Substitutions in a minibinder against a Caulobacter PepSY domain-containing protein

The target is a PepSY domain-containing protein from an unclassified Caulobacter.

Target sequence, possibly a single domain: MRPLPVRRQVASDDVPAALSQRARDLTERAAAPRRLLEGRTIYITTEKLRVKADNGEEGRPLYQVTHYRYVDDTAIVSVVDLERGAVLNQREVPHLPVMLTAEELAQARELALAQPPVREALARYPNVTVEPLLVRVGNDRDPWFGHRVVRLLFRVDRDYLTRPIVYVDLTTRRVQIGEEAHQHD

Starting binder: MKLSEKNHDELVQEFILFIIENKDKPHTKKEQKKAVKKFAKKNGYSYKETLRVLTPFMEEHFGR

Backbone model:
């Protein structure tokens, strides 16, 4: 079997929900013997991979399924051949940045709004939109290294509020209300 | 880091944090261009390319 060339591209097309669910189901089933998804783990996304065969024709469609494991800040990256119903490989990739899910945003919002200073700061506004930014921590001496931390931004109509400054550590489920942004590096 | 190497979503996020930090409320196109110019200058980005990347976000977010 020949290794794929380094220059091959990951195609970023929307995957129909049914195919995404099939790829996810296969991946989760294949992960069980190695306990890859044991503990607190979430499904992130399924992406279509575009792989060309050596003859220049479009190869069999492959799908990349990503899960995230909180305990060790590890992405579980799986490659699935849906036509064959097979998982071709599954890799553990520590500290790989992965997108925030809608479920995680909902959890972060709930944790933040449970904090009285956050509710008090937002009380005068009728309709606040909450937008997330994932915090990237590269310094392994930072207490947030290896944690899935989101900064919550608060917007009224088109205007972002300067306060409150809120970070939610989804790994520990703790909320930090800060005085300055971006102290982590 | 060159702008051509930066993920567009990352650039949008940096711009959002910039306008929050500066308490900018760029409601008009003139104000938006001024905010983008300040942002690009602070970060050493090309104004023209920064505006091109940020324009879809600003149209969606600020309504035009």

All structures and effects here come from comparing computer predictions of the interface, and none has been measured.

1. The first variant combines E10L and I19N in the binder's helix 1. Glu10 has no steady partner, and Ile19 only grazes target Tyr160. The modelled interaction gets far weaker, and the binder cannot be placed reliably. Such sparse contacts don't explain the loss, though asparagine may destabilize the helix.

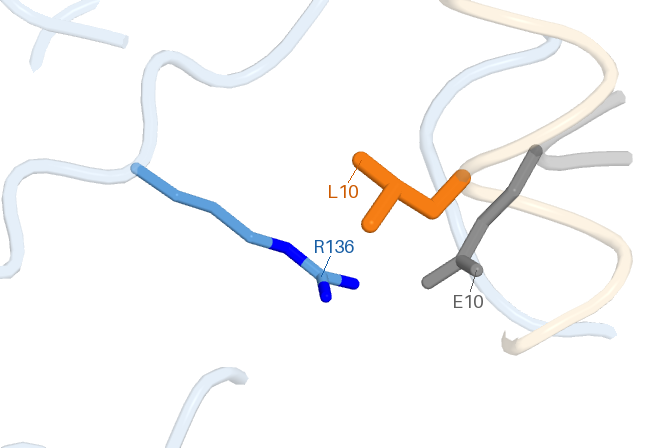
E10L near target Arg136, with the old side chain gray, the new one orange and target residues blue. Only one of the repeated predictions is pictured each time, with dashes for its possible hydrogen bonds; the text counts only contacts that most of the models share.

2. M1Q, K25R and H27L alter the starting binder's loops. Met1 makes no lasting contact, while Lys25 rests against target Asp159 and His27 hydrogen-bonds to it. Computed binding drops sharply, with no dependable pose. Leucine cannot keep that hydrogen bond, but its effect is not separable from the others.

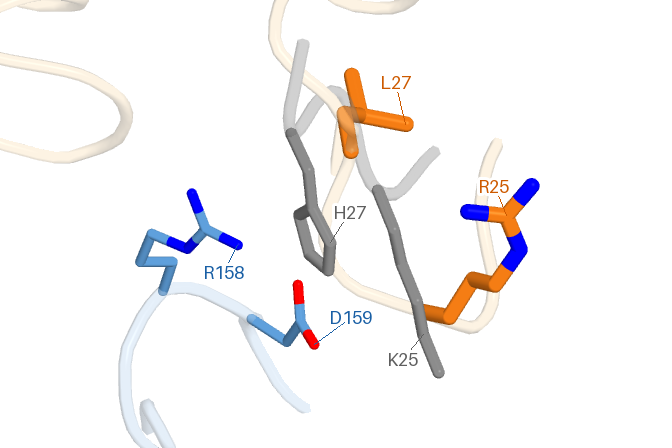
H27L and K25R, overlaid on the earlier pose, beside target Arg158 and Asp159.

3. H61R changes a helix 3 histidine that lies against target Arg155 and Tyr160 and hydrogen-bonds to the Arg158 backbone. The modelled interaction gets stronger, and this variant becomes the template. In a shifted pose, Arg61 forms a salt bridge with target Glu131 and a hydrogen bond to Tyr160. These probably outweigh the like charge of Arg155, which it still touches.

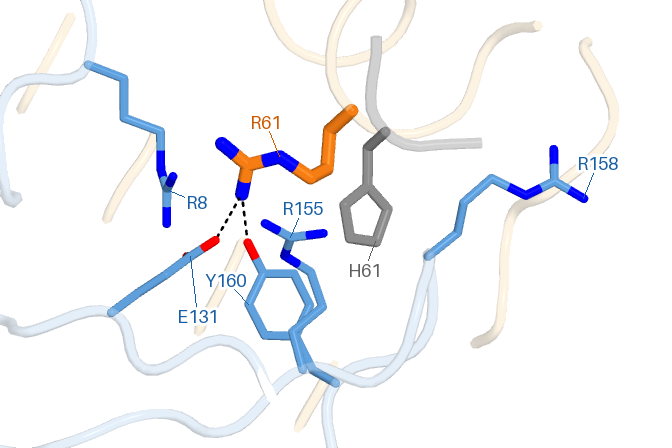
H61R among target Glu131, Arg155, Arg158 and Tyr160.

4. Next come H27I, R61V and R64E. In the template, His27 contacts target Arg158 and Asp159, Arg61 pairs with target Glu131, and Arg64 sits near the like-charged target Arg158. Computed binding goes far down, leaving the placement uncertain. Any relief of repulsion at position 64 is plausibly outweighed by losing polar bonds at 27 and 61.

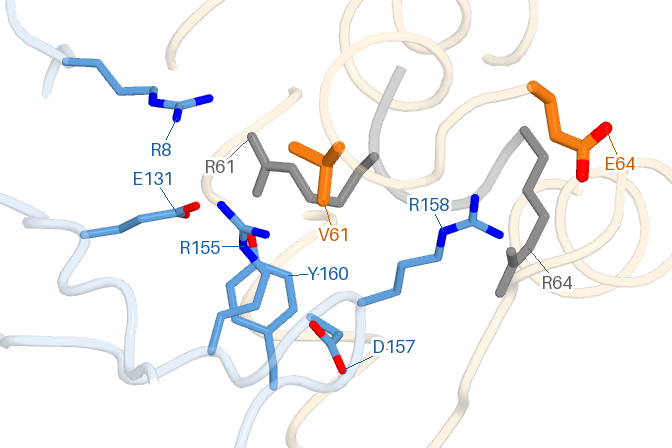
R61V and R64E with target Glu131, Arg155 and Arg158.

5. L17V and I20K sit in helix 1, where Leu17 meets target Leu133 and Ile20 nestles among target Leu153, Tyr160 and Thr162. The modelled interaction becomes much weaker, and no convincing complex emerges. Shortening one side chain and putting a charge on the other probably spoils a largely hydrophobic contact.

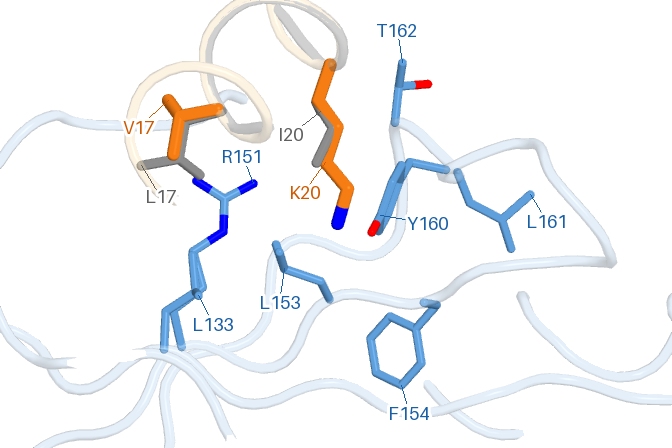
I20K and L17V, overlaid on the earlier pose, with target Leu133, Leu153, Tyr160 and Thr162.

6. L17Y and R61Y replace the leucine against target Leu133 and the arginine paired with target Glu131. Computed binding falls steeply, without a settled pose. Tyrosine may crowd position 17, and it cannot supply a salt bridge at 61; either could be responsible.

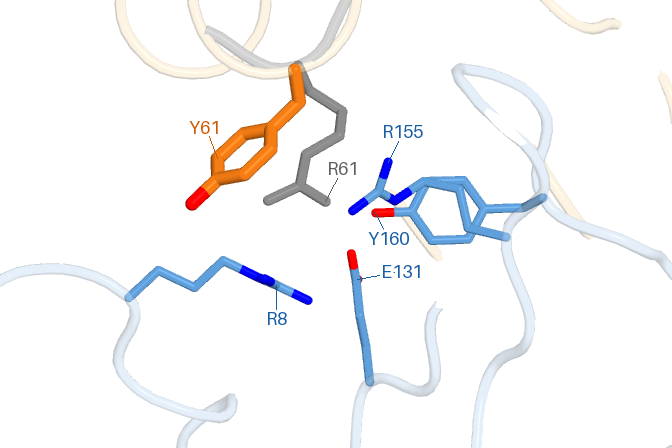
R61Y, overlaid on the earlier pose, near target Glu131, Arg155 and Tyr160.

7. Q13A changes a helix 1 glutamine touching target Leu133, and H27F changes the loop histidine touching target Arg158 and Asp159. Computed binding goes up, so both join the template. Ala13 contacts target Val6, Arg7, Arg8 and Leu133, while Phe27 lies against Arg158 and Asp159. Binder Lys25 and Glu60 gain salt bridges to target Asp159 and Arg8 respectively, and binder Arg61 settles against target Tyr160 as binder Ile19 leaves it. A small, helix-favoring alanine may allow a closer approach, but the phenyl ring could contribute too.

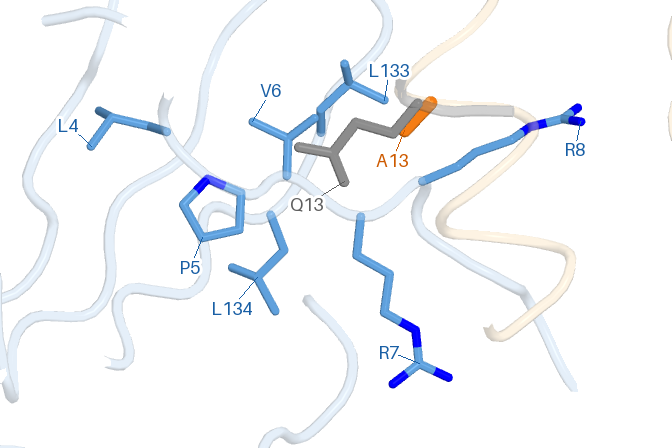
Q13A with target Val6, Arg7, Arg8 and Leu133.

8. L3I, K6R and D24L affect binder loop residues with no regular target contact. The modelled interaction strengthens, and all three are carried forward. The new side chains find no steady partners either, and binder Glu60 loses its salt bridge to target Arg8, so the contacts don't account for the gain.

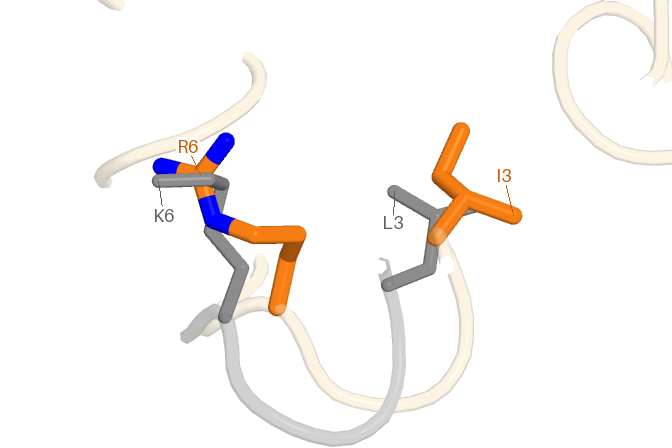
K6R and L3I, with no target residue close enough to draw.

9. I20L alters the isoleucine against target Leu153, Tyr160 and Thr162, and G63L a loop glycine that brushes target Arg158. There is a large drop in computed binding. Leu20 keeps Tyr160 and Thr162 but loses Leu153, and Leu63 has no stable contact. Isoleucine's branching may fit this patch better, although losing the flexible glycine could also matter.

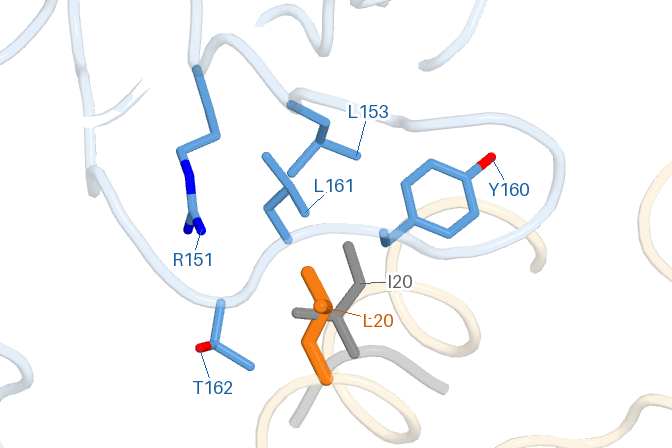
I20L beside target Leu153, Tyr160 and Thr162.

10. This variant carries E10Q, F27Q and R61G. In the current template, Glu10 forms a salt bridge with target Arg136, Phe27 lies on target Arg158 and Asp159, and Arg61 pairs with target Glu131. The modelled interaction weakens greatly, and the binder's position is unresolved. Removing charge pairs and an aromatic contact together probably strips away too much support.

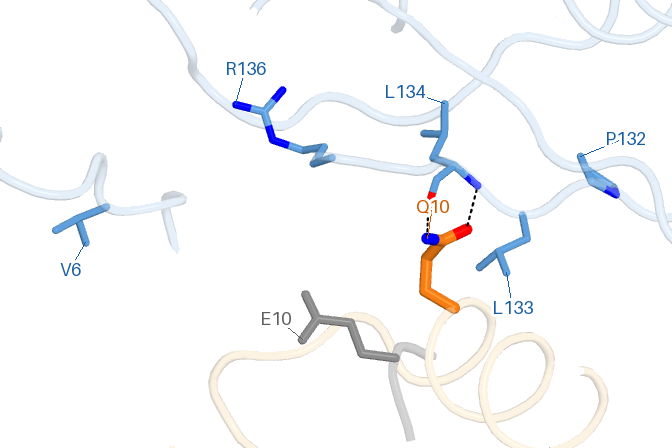
E10Q near target Leu133 and Arg136.

11. K25L replaces the loop lysine paired with target Asp159, and F57E a helix 3 phenylalanine that skims target Tyr160. Computed binding is much lower, with no trustworthy pose. Leucine cannot form the salt bridge, and glutamate at 57 might disturb the binder's own packing.

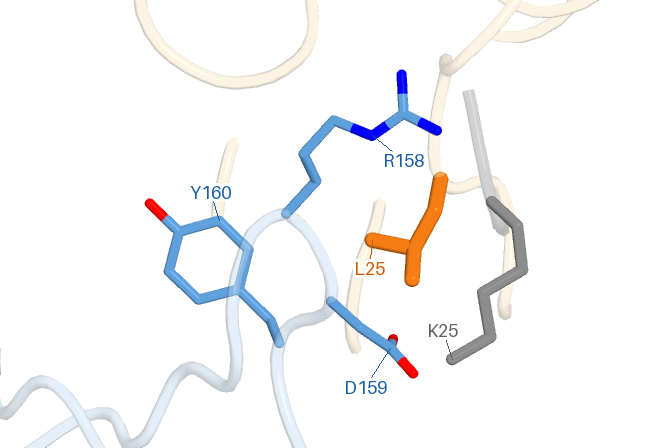
K25L, overlaid on the earlier pose, with target Arg158, Asp159 and Tyr160.

12. Here K25L comes with R61W, changing the partners of target Asp159 and Glu131. The modelled interaction gets far weaker, and no clear arrangement is predicted. This fits a need for positive charges facing those carboxylates, though neither substitution is tested alone.

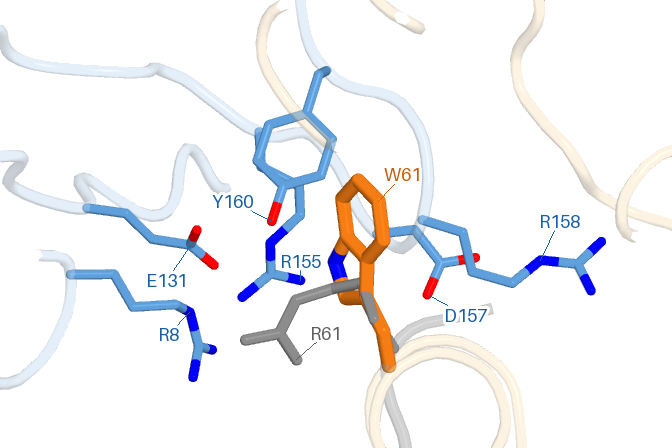
R61W, overlaid on the earlier pose, among target Glu131, Arg155 and Tyr160.

13. A13R and F27Y change the alanine on target Leu133 and the ring on target Arg158 and Asp159. Computed binding goes down a long way. The pose shifts: Arg13 touches Leu133 and hydrogen-bonds to the target Leu134 backbone, while Tyr27 keeps only Arg158 and binder Lys25 stops packing against Asp159. The new bond apparently cannot make up for the displacement.

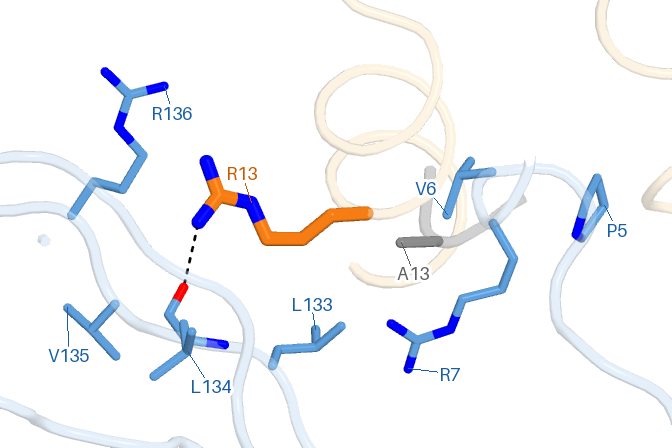
A13R with target Leu133, Leu134 and Arg136.

14. A13L alone replaces that same alanine beside target Leu133. The result is a much weaker modelled interaction. Leu13 still touches Leu133, but the pose moves, and binder Arg64 picks up target Arg158 and a salt bridge to target Asp157. Taken with glutamine and arginine, this suggests that position 13 has little room for a larger side chain.

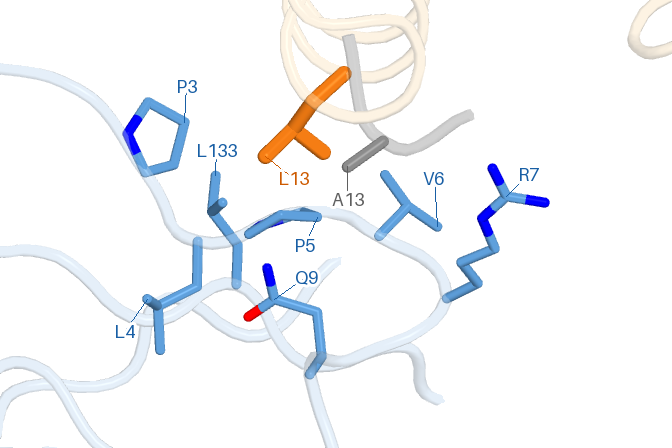
A13L near target Val6, Arg7 and Leu133.

15. D9W and I16G lie in helix 1, where Asp9 hydrogen-bonds to target Gln9 and Ile16 leans on target Tyr160. Computed binding declines heavily. The binder adopts a different pose, with Trp9 on target Val98 and Met99 and Gly16 just reaching target Leu133. Glycine probably gives up hydrophobic packing and loosens the helix, while tryptophan may favor another surface.

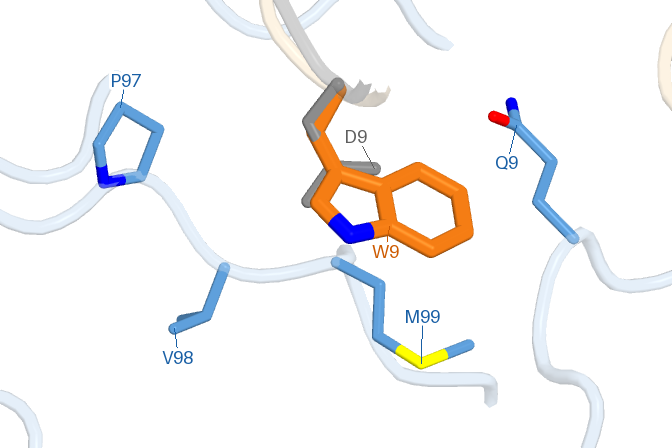
D9W with target Gln9, Val98 and Met99, the old binder overlaid on the new pose.

16. E10D shortens the helix 1 glutamate paired with target Arg136. Computed binding is essentially unchanged, and the template keeps Glu10. Aspartate makes the same salt bridge, suggesting that this pairing tolerates either length.

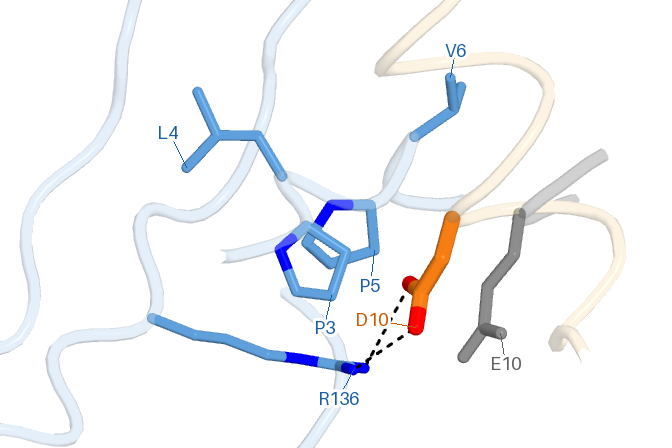
E10D beside target Val6 and Arg136.

17. F27Y, now alone, adds a hydroxyl to the ring against target Arg158 and Asp159. The modelled interaction gets weaker. Tyr27 stays on Arg158 and hydrogen-bonds to Asp159, but its backbone bond to Arg158 disappears, as does the packing of binder Lys25 against Asp159. Binder Ala13 gains contact with target Arg7. The hydroxyl seems to rearrange the loop at a net cost.

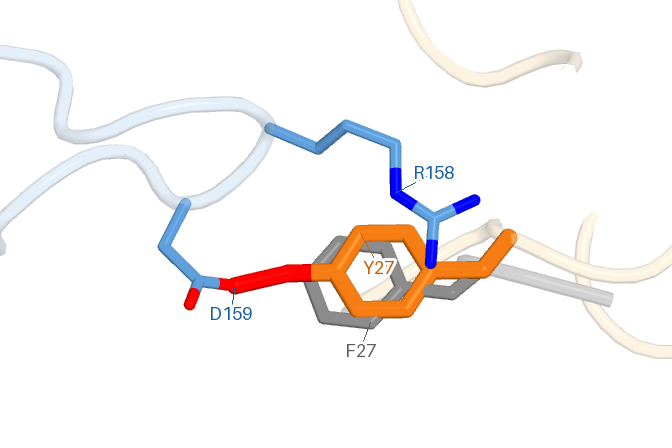
F27Y with target Arg158 and Asp159.

18. D9Y, E10D and I20L change the helix 1 residues facing target Gln9, Arg136 and the Leu153 patch respectively. Computed binding ends up far lower. Tyr9 lies against target Pro5 and Arg8, Asp10 keeps its salt bridge, and Leu20 holds only target Tyr160; binder Lys25 also loses its packing on target Asp159. Since E10D alone is neutral, the other substitutions are likelier causes, and leucine at 20 again misses Leu153.

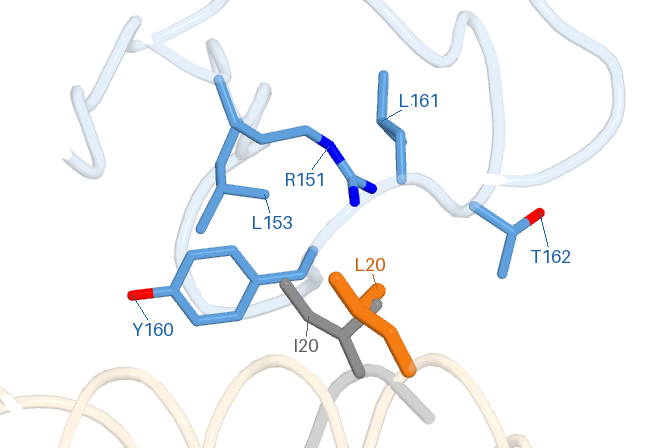
I20L near target Leu153, Tyr160 and Thr162.

The best design is variant 8, carrying L3I, K6R, Q13A, D24L, H27F and H61R, with predicted binding far stronger than that of the starting binder.

Its sequence: MKISERNHDELVAEFILFIIENKLKPFTKKEQKKAVKKFAKKNGYSYKETLRVLTPFMEERFGR

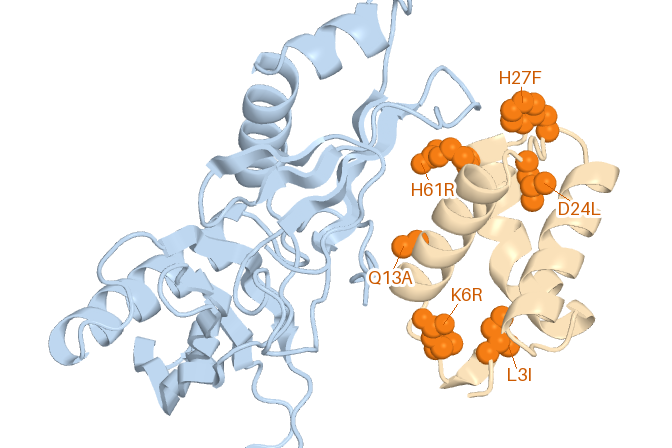
The whole final complex, with the target pale blue, the binder pale orange and side chains that differ from the start as orange spheres.

Against this target, the predictions favor a hydrophobic face on the binder's helix 1: a small Ala13 and Leu17 against target Leu133, Ile16 against target Tyr160, and Ile20 reaching target Leu153, Tyr160 and Thr162. Polar partners surround it, with binder Asp9 at target Gln9, either acidic residue at position 10 for target Arg136, binder Lys25 for target Asp159, and binder Arg61 for target Glu131 and Tyr160. The binder's Phe27 and Phe62 add aromatic packing and backbone hydrogen bonds to target Arg158.

Single substitutions give the clearest predicted preferences: arginine over histidine at 61, alanine over leucine at 13, and phenylalanine over tyrosine at 27. Less directly, the combined variants argue against removing the positive charges at 25 and 61, reshaping the aliphatic side chains at 16, 17 and 20, or placing a large aromatic residue at 9.